Q: The target is a nucleotidyltransferase substrate binding protein from Deinococci.

Target sequence: MDRLAQRISIAHRALETLAELPLGSSADTVIRDAAIQRFEYTLEAVWKAAQLYFRECEGIDLASPKSPKGVVRACYEVGILTEAEGRWGMQMVDDRNSTAHTYNEELAKAIFSRLPEHLALMRRLLEALGRNA

Starting nanobody, numbered sequentially: EVQLVESGGGLVQAGESLRLSCAASGSISSFNVLGWYRQPPGKQREGVAAILSDGSLHYAESVKGRFAISKANAKNTVYLQMNSLRPEDTAVYYCKVARGGKQYWGQGTQVTVSS

Computed backbone of the complex, before any changes:
């Protein structure tokens, strides 16, 4: 149980590093690359917190083979996310999977343009995990 | 709007069995998740067993092989069969049903297992 609070805290700290970047503006490639990297770390931390939450608080083991989209679907099913939030979460996972190809300028710009909404969803999810723990 | 009432708790000795029931005021077939949760004394609430929308059953590691979740849609009731009870199973047990962004919880029923 203290492990879950620690995981949520770690994820919040990661989220704040992303939140401090100027996500709502046209950014040079340095800012954009930093934002995408921080998105990667933040989502990984949120993912770990969610998996522990399910095992300890819901009695549902989302361990291997785990699907990032499976975690989003589970959040929707247990009542943590609304249907609309679940759909946006699927886009967020697709963007995370695409970050390996951000040498592609158009893809990097597209992902960057969605980061404010991803940030909001991740913040909403972390708050819900803490409230439901 | 949905009301859940748990029953079947009580005081038992280690090794004995109990069956908990959770009666819902509406159709349980309309929910994505049906589950049992427990809060041991001085500890956080933890998940015990769940039925997901695909019909799959999930159990906390500490209860696998001893507890069984089931439902009767015609009776709008969720059950938890608890066998081989141990003192560490002592807790208030809650049922929950969930759909979308809404969760509905029962008031809880006390289970106390003495050694």

A: Every structure and binding outcome here is computed rather than measured.

Q: Is predicted binding preserved when the binder's Ser53 is swapped to Asp?

A: No, it falls sharply. In CDR2, Ser53 hydrogen-bonds to the target's Glu77. Asp probably sets one negative charge against another, and no reliable pose emerges.

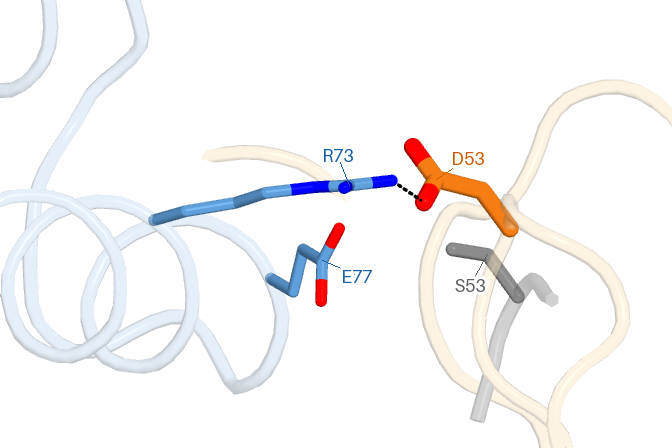
Ser53 to Asp near Arg73 and Glu77, with the old side chain gray, the new one orange and target residues blue. In every panel, a dashed line is a polar contact in that particular model; the text counts only contacts that most of the models share.

Q: Is the Gly100 to Asp variant predicted to be the better binder?

A: Yes, far better, and it becomes the template. This CDR3 position trades a backbone hydrogen bond with the target's Gly79 for packing on Thr82 and a bond to Glu83's backbone. The binder's CDR1 also gains bonds to the target's Tyr76 and Glu77 backbones. Together these apparently outweigh Glu83's nearby negative charge.

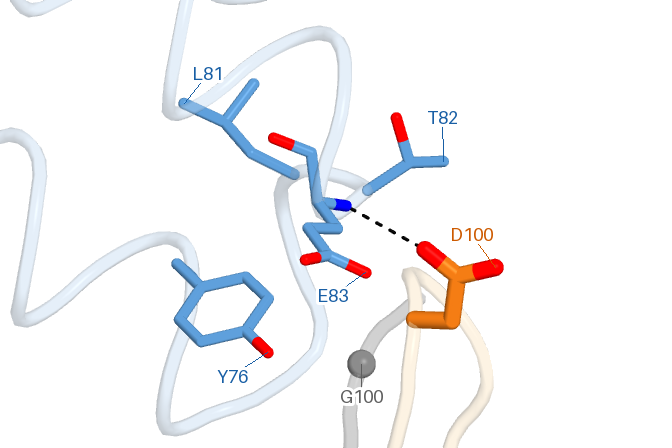
Gly100 to Asp, with target Tyr76, Leu81, Thr82 and Glu83.

Q: Does Gly101 to Leu favour or disfavour binding?

A: It strongly disfavours predicted binding, leaving no dependable pose. The template's Gly101 pairs backbones with the target's Leu81, a close approach that a bulky side chain may obstruct.

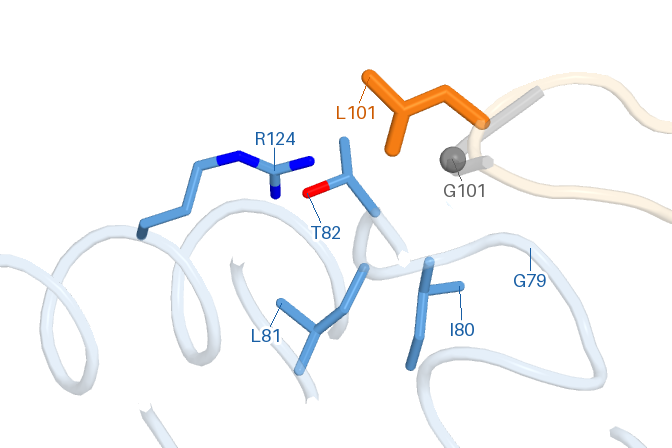
Gly101 to Leu near target Gly79, Leu81 and Thr82.

Q: Is the Leu52 to Phe variant a stronger binder?

A: No, it is predicted to be much weaker. Leu52 in CDR2 rests against the target's Glu77. With Phe the placement becomes uncertain, so the ring may not suit its present surroundings.

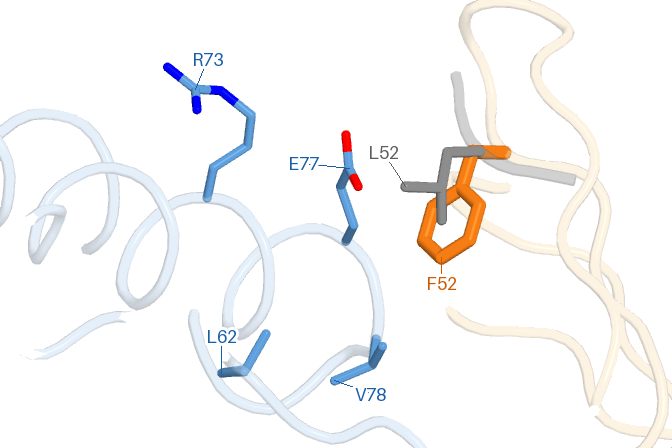
Leu52 to Phe, with target Leu62, Arg73, Glu77 and Val78.

Q: Are Tyr59 to Val, Gly101 to Tyr and Gln103 to Glu together an upgrade over the template?

A: No, they are a large predicted downgrade, without a credible pose. Tyr59 has no stable contact, but Gly101 bonds to the target's Leu81, and Gln103 touches Gly79 and hydrogen-bonds to Asn132. Crowding at 101 is plausible, though no swap is isolated.

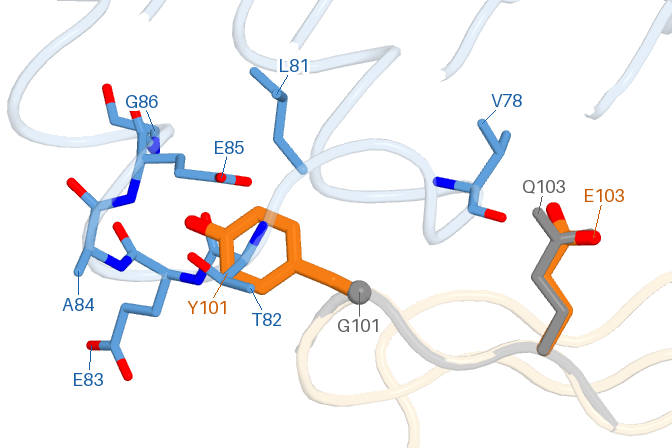
Gly101 to Tyr and Gln103 to Glu, overlaid on the template's pose near target Val78, Leu81 and Thr82.

Q: Is binding preserved in the Ala98 to Val variant?

A: No, the prediction drops steeply. Both residues lie against the target's Val78, but with Val the binder's Asn32, Val33 and Leu52 lose interactions with Tyr76 and Glu77, while Gln103 regains a bond to Val78's backbone. The branched side chain may nudge neighbouring loops away.

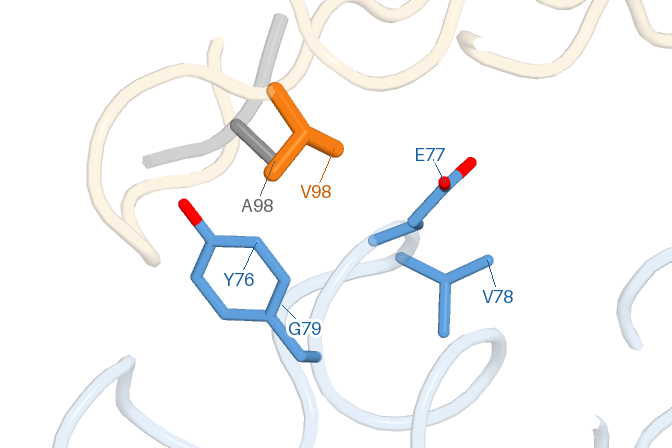
Ala98 to Val beside target Tyr76, Glu77, Val78 and Gly79.

Q: Is a variant with Ser53 to Gly, Tyr59 to Glu and Ala98 to Met predicted to bind better?

A: No, far worse, and it finds no convincing pose. Gly removes the hydroxyl that bonds to the target's Glu77, Met adds bulk beside Val78, and Glu replaces a residue without lasting contact. Their shares are unknown.

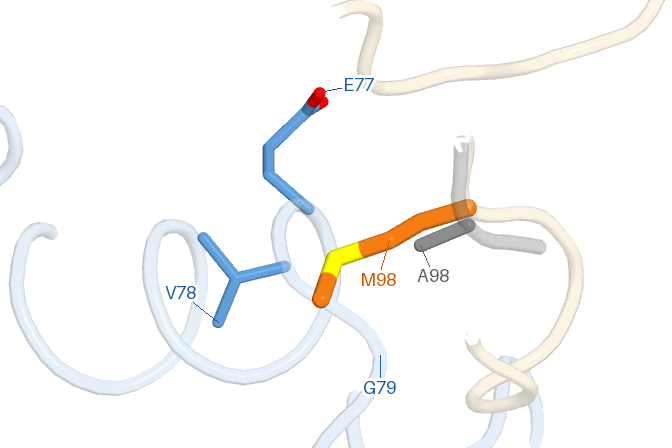
Ala98 to Met, overlaid on the template's pose near target Glu77, Val78 and Gly79.

Q: Do Asn32 to Asp, Ala50 to Ile and Ala98 to Lys favour or disfavour binding?

A: They heavily disfavour it in the model, which gives no settled pose. Asn32 hydrogen-bonds to the target's Tyr76 and touches Glu77, which could repel Asp. Lys may crowd the target's Val78, while Ala50 has no steady partner. None can be singled out.

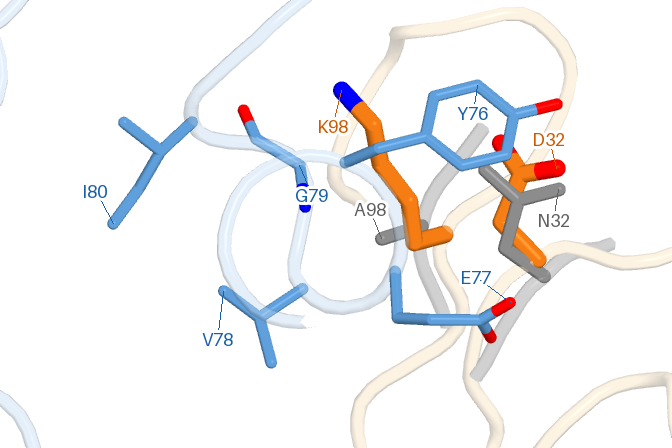
Ala98 to Lys and Asn32 to Asp, overlaid on the template's pose near target Tyr76, Glu77 and Val78.

Q: Do Ala50 to Phe, Ser53 to His and Gln103 to Asn make a stronger binder?

A: No, a far weaker one is expected, with no trustworthy pose. Phe adds bulk at a position without firm contact, His removes the hydroxyl serving the target's Glu77, and the shorter Asn may not reach Asn132. Any could contribute.

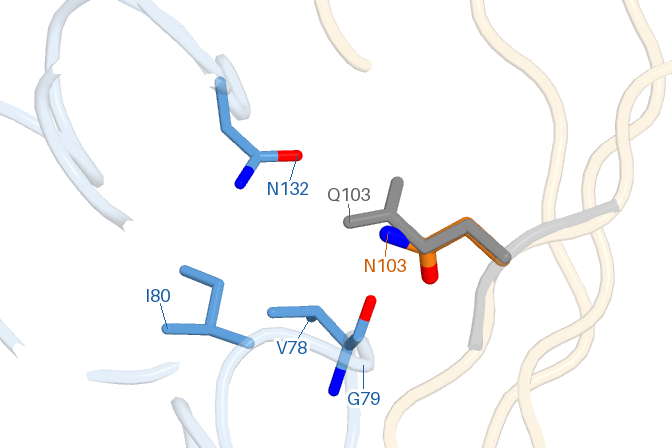
Gln103 to Asn, overlaid on the template's pose near target Gly79 and Asn132.

Q: Are Val33 to Tyr, Leu52 to Phe and Leu57 to Lys an upgrade?

A: Yes, a predicted upgrade, and all enter the template. Phe52 extends its packing from the target's Glu77 to hydrophobic Ile60. Tyr33 keeps touching Glu77 and Val78 but loses Val33's backbone bond, and position 57 stays uninvolved. The binder's Gln103 gains a bond to Gly79 as Gly101 loses its bond to Leu81. Since Phe52 fares badly alone, its effect evidently depends on the accompanying swaps.

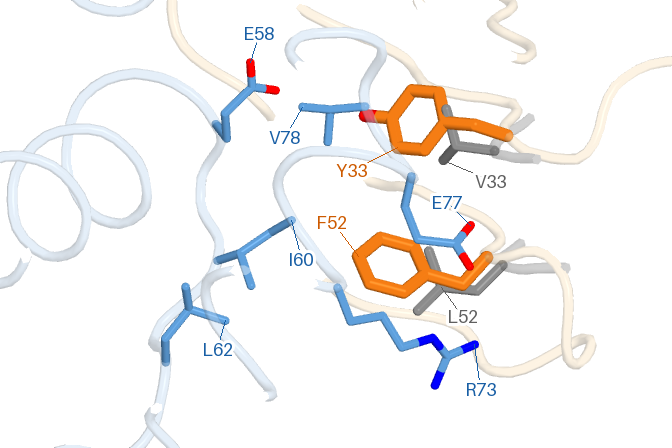
Val33 to Tyr and Leu52 to Phe, with target Ile60, Glu77 and Val78.

Q: Is binding preserved with Ser53 to Arg, Asp100 to Ser and Gly101 to Glu?

A: No, predicted binding falls greatly and the pose becomes doubtful. The swaps replace side chains bonded to the target's Glu77 and Glu83, and enlarge a glycine that grazes Gly79, Leu81 and Thr82. The causes cannot be separated.

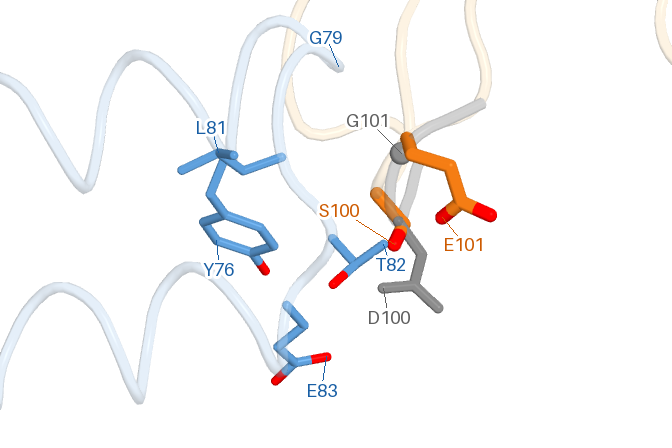
Asp100 to Ser and Gly101 to Glu near target Leu81, Thr82 and Glu83.

Q: Is the variant with Asn32 to Asp, Asp54 to Tyr and Gln103 to Arg predicted to be better?

A: No, much worse. Tyr54 gives up a salt bridge to the target's Arg73 and only brushes Glu77. Arg103 keeps the Asn132 bond but loses the one to Gly79's backbone, and position 32 remains in faint contact. The lost charge pair is a plausible but unproven cause.

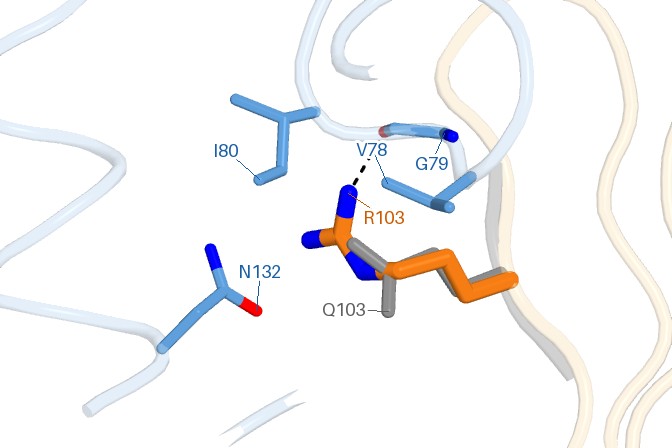
Gln103 to Arg, with target Val78, Gly79, Ile80 and Asn132.

Q: Does Tyr33 to Gly favour or disfavour binding?

A: It favours predicted binding and joins the template. The ring's packing on the target's Glu77 and Val78 gives way to backbone hydrogen bonding with Glu77. The binder's His58 also meets Ile60 and its Ala60 bonds to Gly59, though Gln103 loses its Gly79 bond. Removing the side chain probably allows a closer fit.

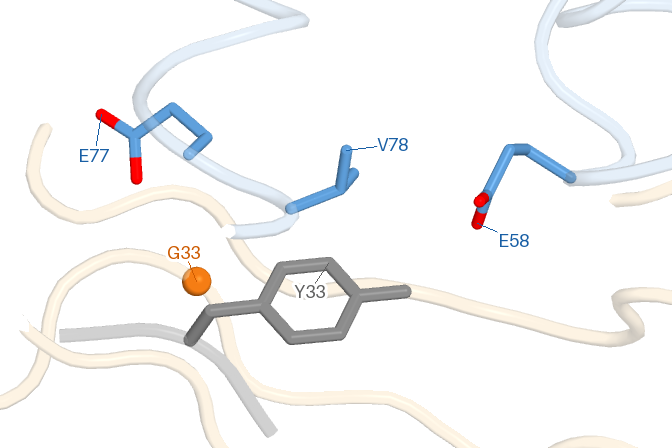
Tyr33 to Gly beside target Glu58, Glu77 and Val78.

Q: Is the Tyr59 to Arg variant a stronger binder?

A: No, it is predicted to bind about as well, so Tyr stays. Either residue only skims the target's Gly59, which may explain the indifference.

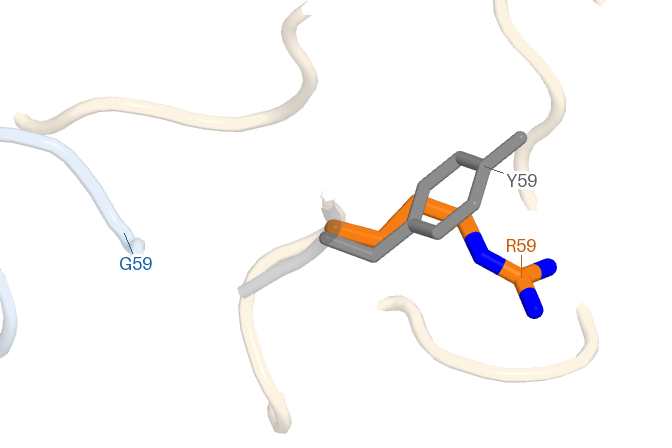
Tyr59 to Arg near target Gly59.

Q: Is Phe52 to Leu an upgrade over the template?

A: No, it is a predicted downgrade. Phe covers the target's Ile60, Ala74 and Glu77, whereas Leu touches Leu62 and Glu77. The binder's Asp54 also loses its Arg73 salt bridge. In this template, the ring seems to keep CDR2 better seated.

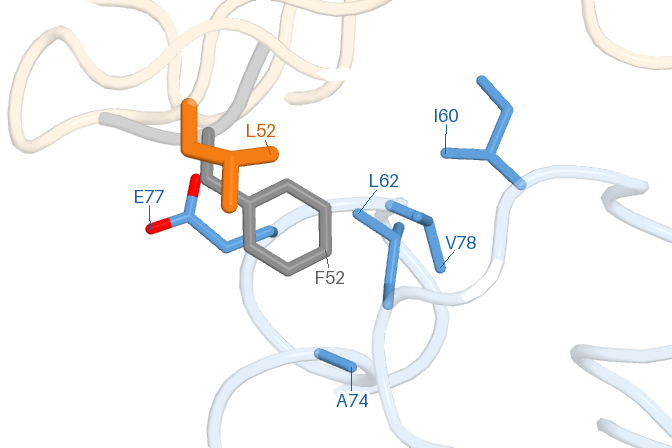
Phe52 to Leu, with target Ile60, Leu62, Ala74 and Glu77.

Q: Is binding preserved in the Asp100 to Thr variant?

A: No, it is greatly reduced in the prediction. Thr hardly reaches the target's Thr82 and loses the bond to Glu83's backbone, while the binder's Ala60 releases Gly59. Asp's hydrogen bond apparently matters more than relief from charge repulsion.

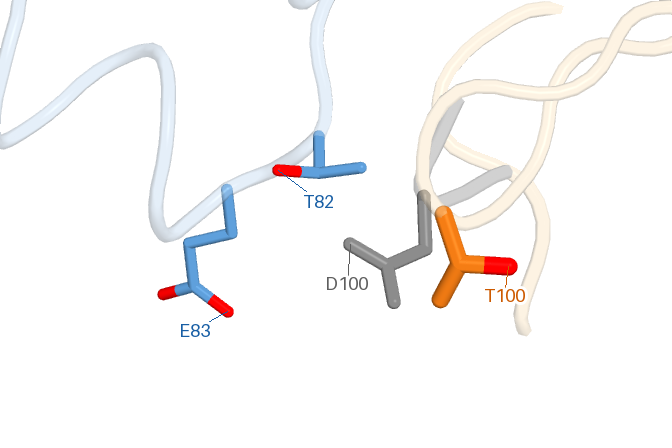
Asp100 to Thr beside target Thr82 and Glu83.

Q: Is the Ser53 to Thr variant predicted to be the better binder?

A: No, it is comparable, and Ser stays. Thr keeps the hydroxyl and the bonds to the target's Arg73 and Glu77. Its extra packing on Glu77 brings no clear gain.

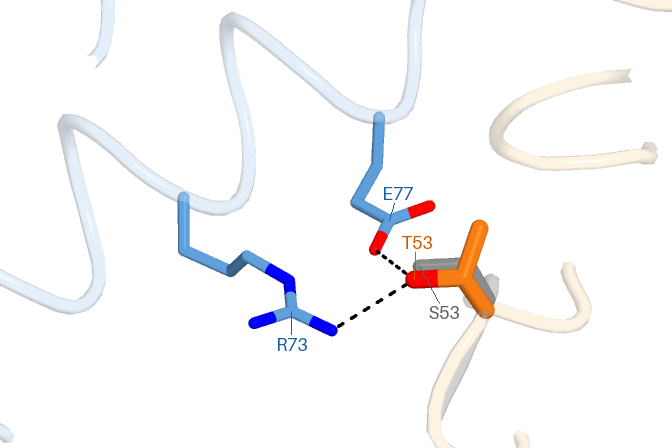
Ser53 to Thr, with target Arg73 and Glu77.

Q: Which design is best overall?

A: The one carrying Val33 to Gly, Leu52 to Phe, Leu57 to Lys and Gly100 to Asp. It is predicted to bind far better than the start, with a confidently modelled interface.

Final sequence: EVQLVESGGGLVQAGESLRLSCAASGSISSFNGLGWYRQPPGKQREGVAAIFSDGSKHYAESVKGRFAISKANAKNTVYLQMNSLRPEDTAVYYCKVARDGKQYWGQGTQVTVSS

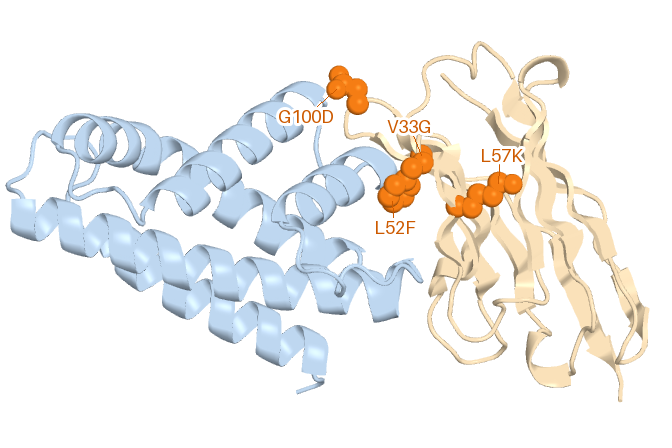
The final complex, with the target pale blue, the binder pale orange and side chains differing from the start as orange spheres.

Q: What does this target want from a binder?

A: The predictions favour a close fit around the target's helical stretch from Arg73 to Val78. On the binder, that means Asn32 bonding to Tyr76, Gly33 offering its backbone to Glu77, a small hydroxyl side chain at 53, and Asp54 pairing with Arg73. Phe52 helps cover the target's Ile60 and Ala74, but only in a compatible background.

In CDR3, they favour a small Ala98 against the target's Val78, Asp100 reaching Glu83's backbone, and Gln103 bonding to Asn132. The binder's Tyr37 and Lys96 hold the target's Glu58, though neither is varied here.

They argue against Asp at 53, Thr at 100, and added bulk at 98 or 101.